Tuning a helical minibinder against a BTB domain protein

The target is a BTB domain-containing protein from Acanthomorphata, the spiny-rayed fishes, and the sequence here may be just one domain of it. The site lies toward its C-terminus, where a helix end leads into strands and loops offering hydrophobic side chains and exposed backbone.

Target: MLNLNQTDDNSNPIQDPVSLNVGGEIYTTTLDTLTRCRDSMLGAMFTGQIPVLRDNRGNVFIDRDGKVFRYILNFLRSSSLDLPDDFSELALLRQEADFFQIHPLLEQIHRYEATMPLCLKRGPLGAMIIANFDSKVCVIRF

Starting binder: SEAERRARLKERIIEAFYEEARRQGPQSPADLAEIRRDLERFMESMSAARLENFLRQAREFIAAN

Computed backbone of the complex, before any changes:
Amino acid sequence: MLNLNQTDDNSNPIQDPVSLNVGGEIYTTTLDTLTRCRDSMLGAMFTGQIPVLRDNRGNVFIDRDGKVFRYILNFLRSSSLDLPDDFSELALLRQEADFFQIHPLLEQIHRYEATMPLCLKRGPLGAMIIANFDSKVCVIRF
Amino acid sequence: SEAERRARLKERIIEAFYEEARRQGPQSPADLAEIRRDLERFMESMSAARLENFLRQAREFIAAN
């Protein structure tokens, strides 16, 4: 299951509650949540189809950025993409959803990106002011 | 590919702003280059889905204003 320099306990099945270490961030969840998208990499890991790593404390270890993983778990919990108003990590979230092959999440991110409002205004001398939801601003002077 | 689609959408957005620029008055090559630079910087990290949304909203805004 695991490589030589890691805890390997393939006789110790993963049981609820599941403790994850994602890039140093600790998450506690359930097998039902983690396997909600059975065709995902998480689904494969937690149904025993592919091996899992463990850290020195026995947590299942995932060598990925832990910053946005909470939103992946929340999606798996609720089947809904719920982001705070000032969320600025959409590109990273899409990258991680793609890595884990969570296709329903990718689909909702796509819809979110396709419908994100822009703030468009006229400025002085006919300039056009364009603002993204994530606080980027562009001023086009003509 | 995704990269090709993004490139095509970016060019369509730039052209929409060039048309607006020409509507407002004569434009030098330097004026147009500045518009392109500013737009390319703004669009740098956008997915094709965001670019498509941007194009639609920009065209709607320009048409209404």

The binder has three helices and 65 residues, so any residue numbered above 65 is the target's. The site runs from H110 and E113 to F142, taking in L118, R122, M128, I130 and I140. Nothing here was assayed; all structures and effects on binding are model predictions. Each mutant is compared with the parent, meaning the best design so far.

1. A21→G and D31→E. A21 in helix 1 rests against target F142, while D31 in helix 2 has no lasting contact. The complex is predicted to be tighter, and this becomes the parent. G21 only grazes F142 and E31 stays clear of the target, so the contacts don't explain the gain.

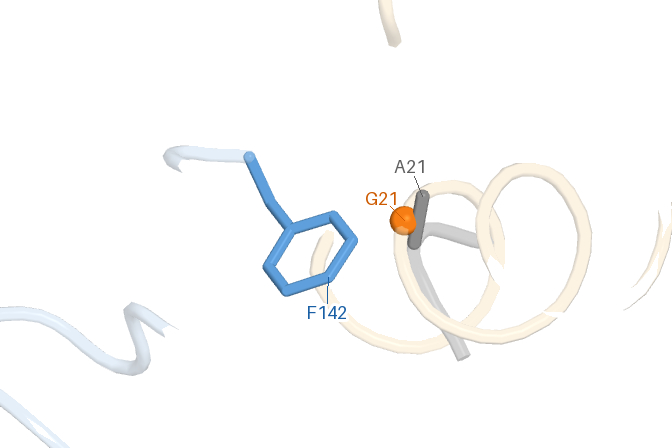
A21→G beside target F142, with the old side chain gray, the new one orange and target residues blue. These views use one predicted model apiece and draw its polar contacts as dashes; some don't hold up in repeat predictions, and the text doesn't count them.

2. G21→M, S47→D, R50→F and Q57→V. G21 skims F142, and loop residue S47 hydrogen-bonds to E113. In helix 3, R50 touches M116 and bonds to N132, while Q57 bonds to the backbone of M116 and L118. The set is predicted to be very harmful to binding, and no reliable pose emerges. Aspartate may repel E113, and valine has no side-chain hydrogen bonds to offer, but neither is tested alone.

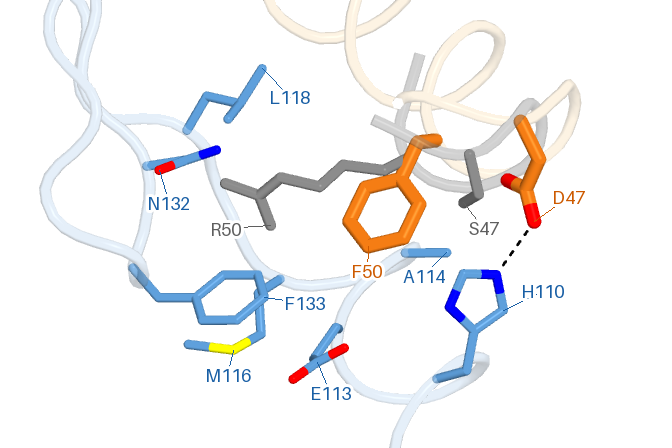
R50→F and S47→D near target E113, M116, N132 and F133.

3. R41→D. This helix 2 arginine just brushes target K136. The mutation likely leaves complex formation unaffected, so the parent stays. D41 gains a backbone hydrogen bond to K136 but no salt bridge, suggesting that charge matters little here.

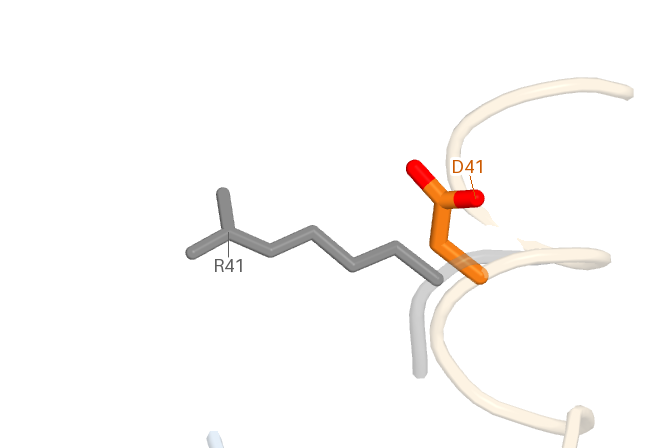
R41→D, with no target residue close enough to draw.

4. L39→A. L39 in helix 2 leans on target I140. The prediction is no gain, no loss, and the mutation is not kept. Alanine hardly reaches I140, and binder F17 loses I130 while A49 picks up A114. The leucine contact seems dispensable, perhaps because binder F17 and I35 also cover I140.

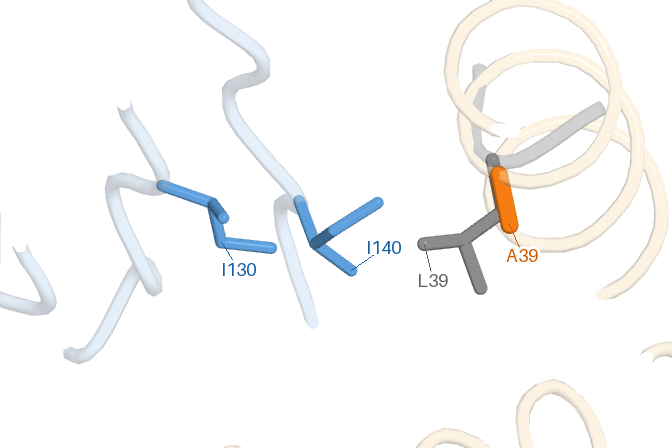
L39→A near target I130 and I140.

5. M46→S, S47→K, A49→V and F61→M. M46 grazes N132, S47 bonds to E113, A49 touches H110, and F61 in helix 3 lies across L120, K121, R122 and M128. Predicted association is strongly disfavored relative to the parent, and the model cannot place the binder confidently. Losing the broad F61 ring is a plausible cause, though the four mutations can't be separated.

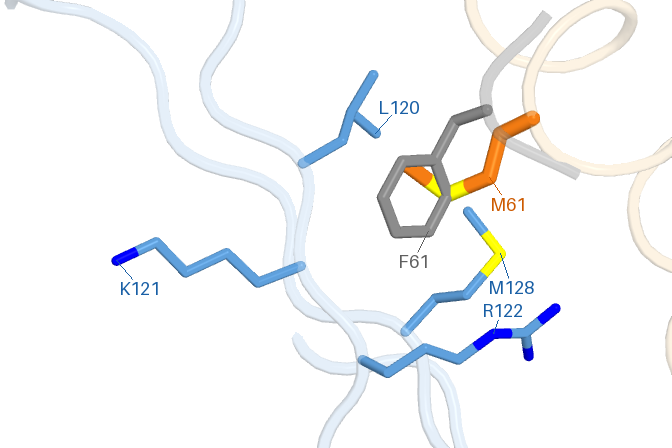
F61→M overlaid on the parent's pose, with target L120, K121, R122 and M128.

6. F42→A and Q57→E. F42 in helix 2 contacts I130, N132, K136 and C138, and Q57 makes its two backbone bonds. The complex is likely looser than the parent's. A42 reaches only C138, E57 bonds only to L118, and binder N53 loses its bond to E113. Alanine probably leaves a gap, and glutamate lacks the amide that lets glutamine donate a hydrogen bond. Either could account for the loss.

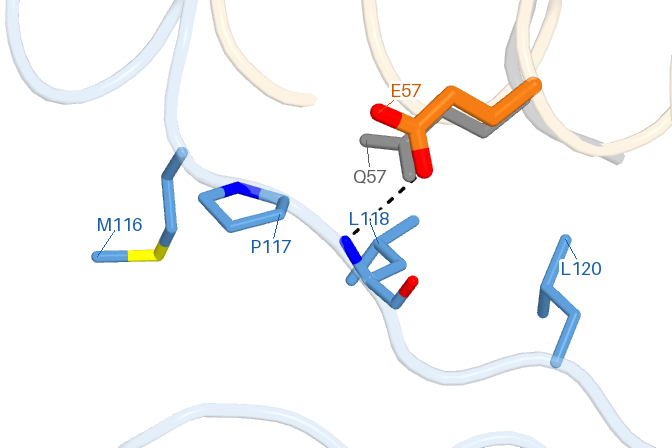
Q57→E along target M116, P117, L118 and L120.

7. E20→Y and F54→I. E20 in helix 1 forms a salt bridge with R122 and touches F142, while F54 in helix 3 sits on L118 and I130. The pair is modelled as very damaging to binding, leaving no dependable pose. Tyrosine gives up the charge pair, and the shorter isoleucine may underfill the hydrophobic patch.

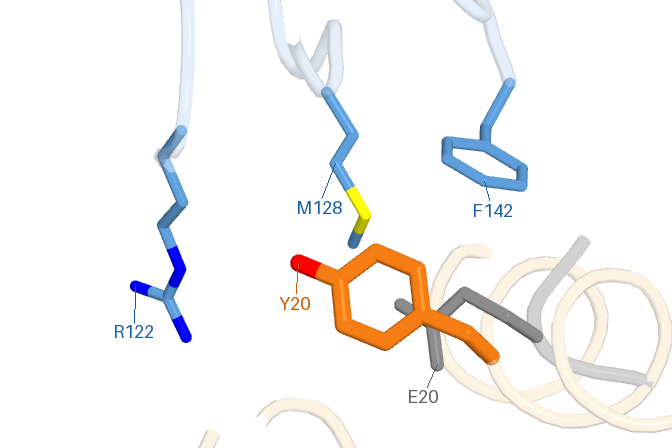
E20→Y near target R122, M128 and F142.

8. F17→W, E20→L, N53→D and I62→H. F17 in helix 1 nestles among M128, I130, I140 and F142, and E20 pairs with R122. In helix 3, N53 bonds to the backbone of E113, A114 and M116, and I62 touches M128. Together these likely disfavor complex formation severely, and no convincing pose is found. Tryptophan may be too bulky, and aspartate cannot donate hydrogen bonds to backbone carbonyls, but the cause is unresolved.

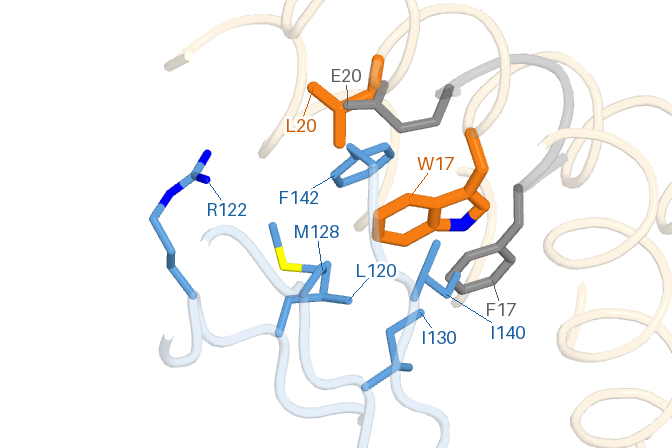
F17→W and E20→L near target R122, M128, I130, I140 and F142.

9. A49→V and I62→F. At opposite ends of helix 3, A49 touches H110 and I62 touches M128. This one is a drop, predicted to bind worse. Yet V49 adds E113 and A114, F62 adds F142, and binder R50 gains a salt bridge with D134. Binder Q24 and N53 lose packing against G126 and T115, so the extra bulk may shift the fit.

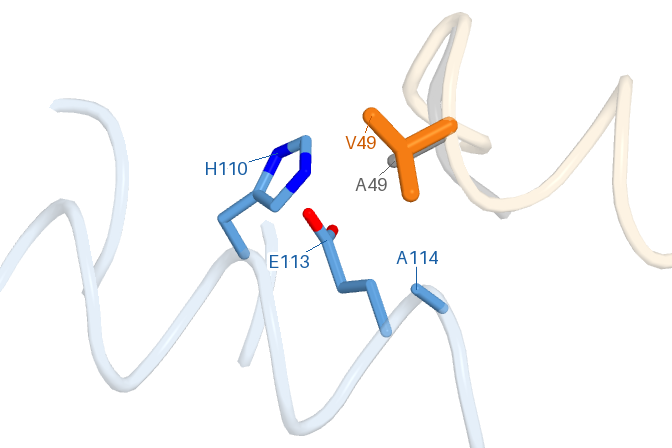
A49→V against target H110, E113 and A114.

10. A58→Q and F61→L. A58 in helix 3 hardly reaches L120, and F61 spans L120 to R122 plus M128. Association is predicted to be far less favorable than the parent's. Q58 now meets L120, but L61 misses R122, and binder N53 and Q57 each lose a bond to the target backbone. A larger residue at 58, a smaller one at 61, or both may unseat the helix.

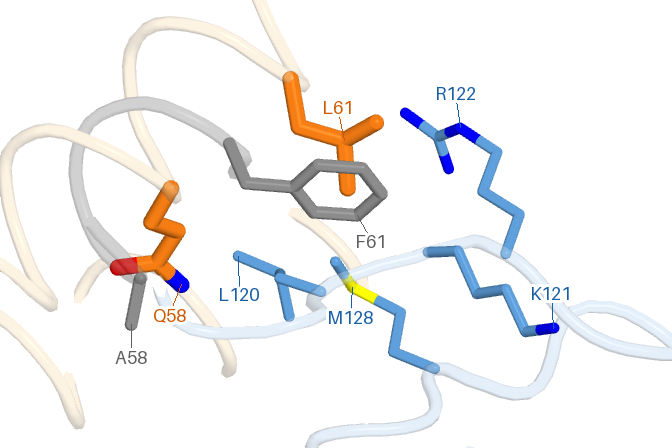
F61→L and A58→Q near target L120, K121, R122 and M128.

11. K10→M, R41→D, R50→L and N65→E. K10 in helix 1 is off the interface, R41 brushes K136, R50 contacts M116 and N132, and terminal N65 grazes R122. The complex is likely tighter, and all four carry forward. L50 sits against E113, M116 and F133, E65 forms a salt bridge with R122, and binder F42 gains F133, while F17 trades M128 and I130 for I129. M10 still touches nothing, and D41 was neutral alone. The hydrophobic packing and new charge pair are plausible contributors, though neither is isolated.

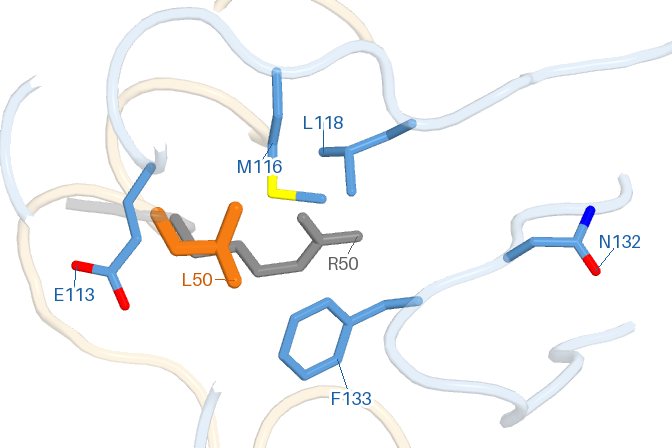
R50→L among target E113, M116, L118, N132 and F133.

12. A49→V, this time alone. A49 still touches only H110. The mutation is predicted to be inconsequential for binding and is left out. Valine again adds E113 and A114. That points to I62→F as the problem in mutant 9, although the parent has since changed.

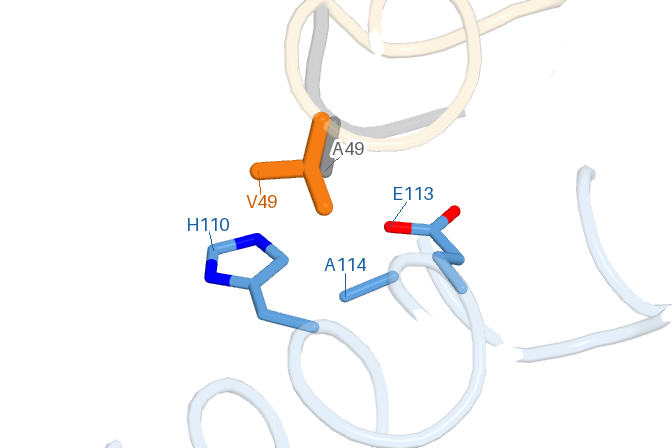
A49→V beside target H110, E113 and A114.

13. R23→S. R23 in helix 1 sits near the like-charged target R122. The mutation likely disfavors complex formation by a wide margin. S23 has no stable contact, and binder D41 loses its backbone bond to K136. Removing a repulsion might have been expected to help, and the contacts don't explain so large a loss. Serine's weaker helix propensity is one possibility.

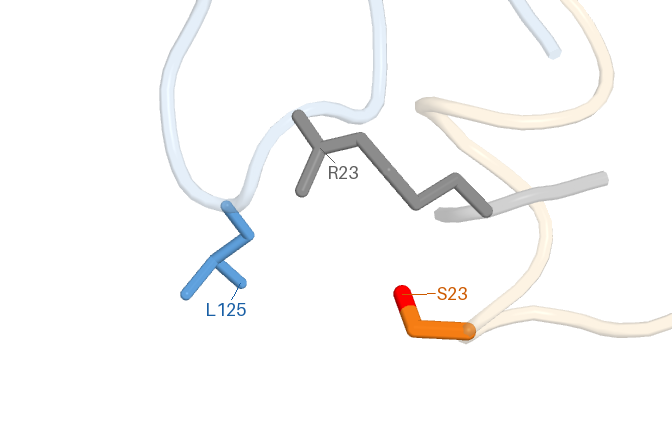
R23→S near target L125, with the parent overlaid on the mutant's pose.

14. E20→F. E20 pairs with R122 and touches F142. Predicted binding neither gains nor loses, so glutamate stays. F20 lies against I129 and F142, and binder F54 picks up L120. Packing may make up for the salt bridge, or the parent's E65 may make it redundant. This casts some suspicion on F54→I in mutant 7.

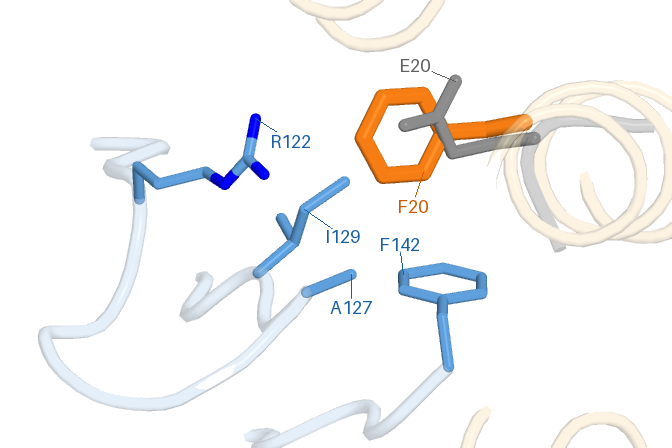
E20→F near target R122, A127, I129 and F142.

15. Q57→R. Q57 bonds to the backbone of M116 and L118 and packs against P117 and L118. Computed association is heavily disfavored relative to the parent. R57 still touches L118 but makes neither hydrogen bond. Glutamine's amide can both donate and accept, which probably suits this exposed backbone better than the longer, donor-only arginine.

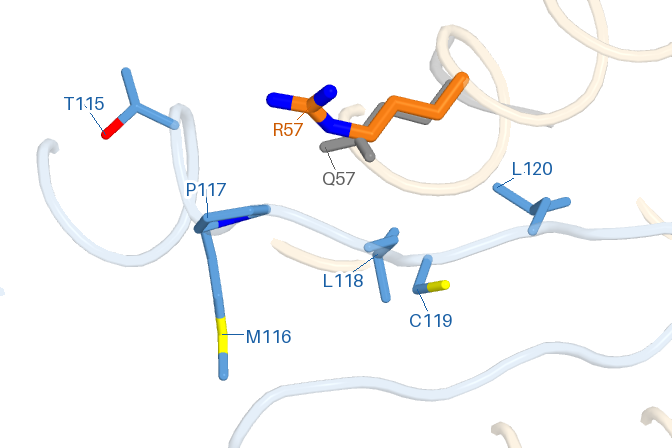
Q57→R along target M116, P117, L118 and L120.

16. S45→E. S45, in the loop after helix 2, has a backbone hydrogen bond with target R94. The complex is predicted to be tighter, and this becomes the parent. E45 rests on A91 with no salt bridge, so the reason is unclear. Binder F17 regains M128 and I130, but it also did so in mutant 15.

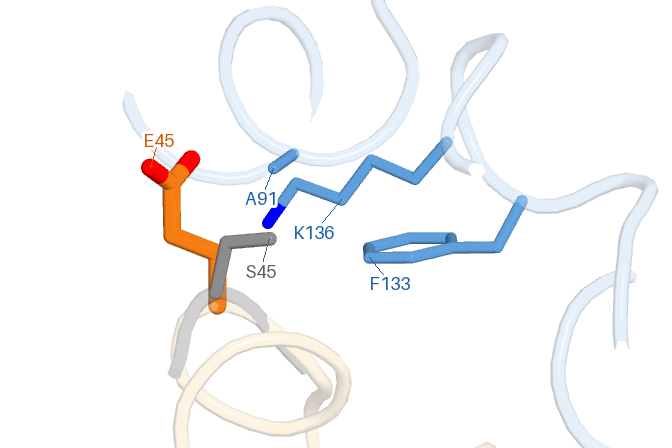
S45→E near target A91, F133 and K136.

17. Q24→H, D41→E, E45→D and N53→L. Q24 in helix 1 bonds to the G126 backbone, D41 skims K136, E45 touches A91, and N53 bonds to the backbone of E113 and M116. The combination is predicted to harm binding badly, and the pose becomes uncertain. Leucine cannot replace asparagine's hydrogen bonds, though the other three mutations may share the blame.

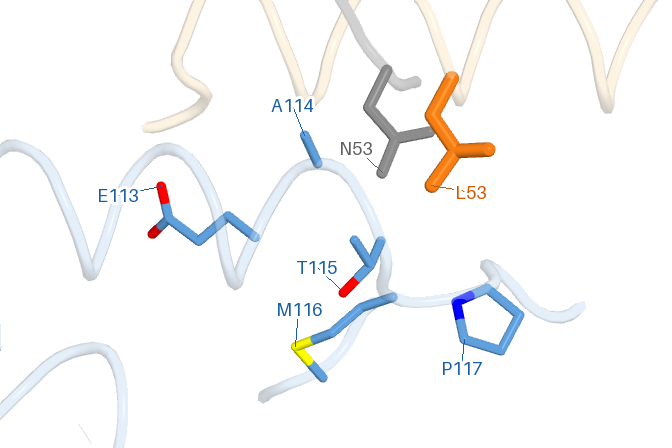
N53→L beside target E113, A114, T115 and M116.

18. Q24→E, F42→L, L50→M and F54→P. Q24 bonds to G126, F42 covers I130, F133, K136 and C138, L50 meets E113, M116 and F133, and F54 sits on L118 and I130. These likely disfavor complex formation greatly, with no trustworthy pose. Proline probably disrupts helix 3, and two aromatic rings disappear at once.

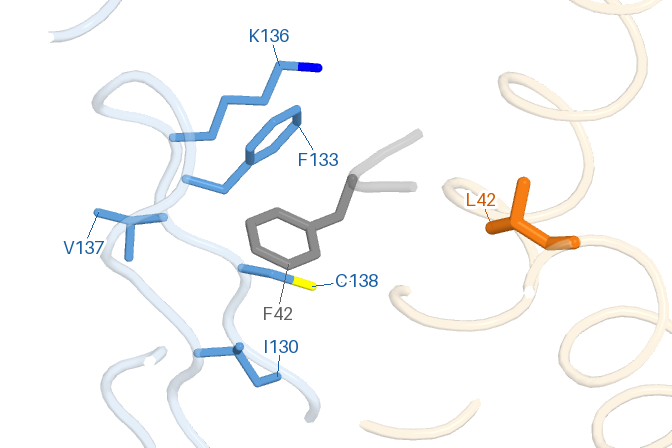
F42→L overlaid on the parent's pose, with target I130, F133, K136 and C138.

The best design is mutant 16, which carries K10→M, A21→G, D31→E, R41→D, S45→E, R50→L and N65→E. It is predicted to bind far better than the starting binder, with a confidently modelled interface.

Final binder: SEAERRARLMERIIEAFYEEGRRQGPQSPAELAEIRRDLEDFMEEMSAALLENFLRQAREFIAAE

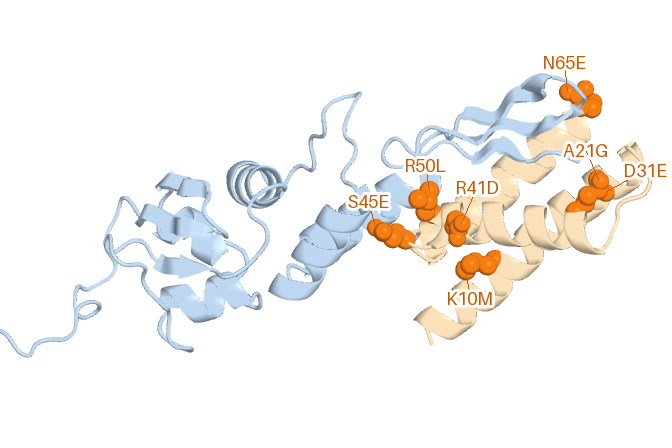
The final complex, with the target pale blue, the binder pale orange and side chains that differ from the start as orange spheres.

So what does this target want? The predictions favor phenylalanines at binder positions 17, 42, 54 and 61, covering the hydrophobic surface around target L118, L120, M128, I130 and F142, though these were only changed in combinations. They also favor amides facing the target backbone: Q57 has the clearest support, with N53 and Q24 in similar roles. Leucine at 50 against M116 and F133 and glutamate at 65 opposite R122 arrived in the same improved mutant, and glutamate at 45 helps on its own.

Positions 20, 39, 41 and 49 each tolerate a single substitution with no predicted benefit. The predictions argue against arginine at 57 and serine at 23 and, less directly, against shrinking the aromatics, adding bulk at 62 or putting proline in helix 3.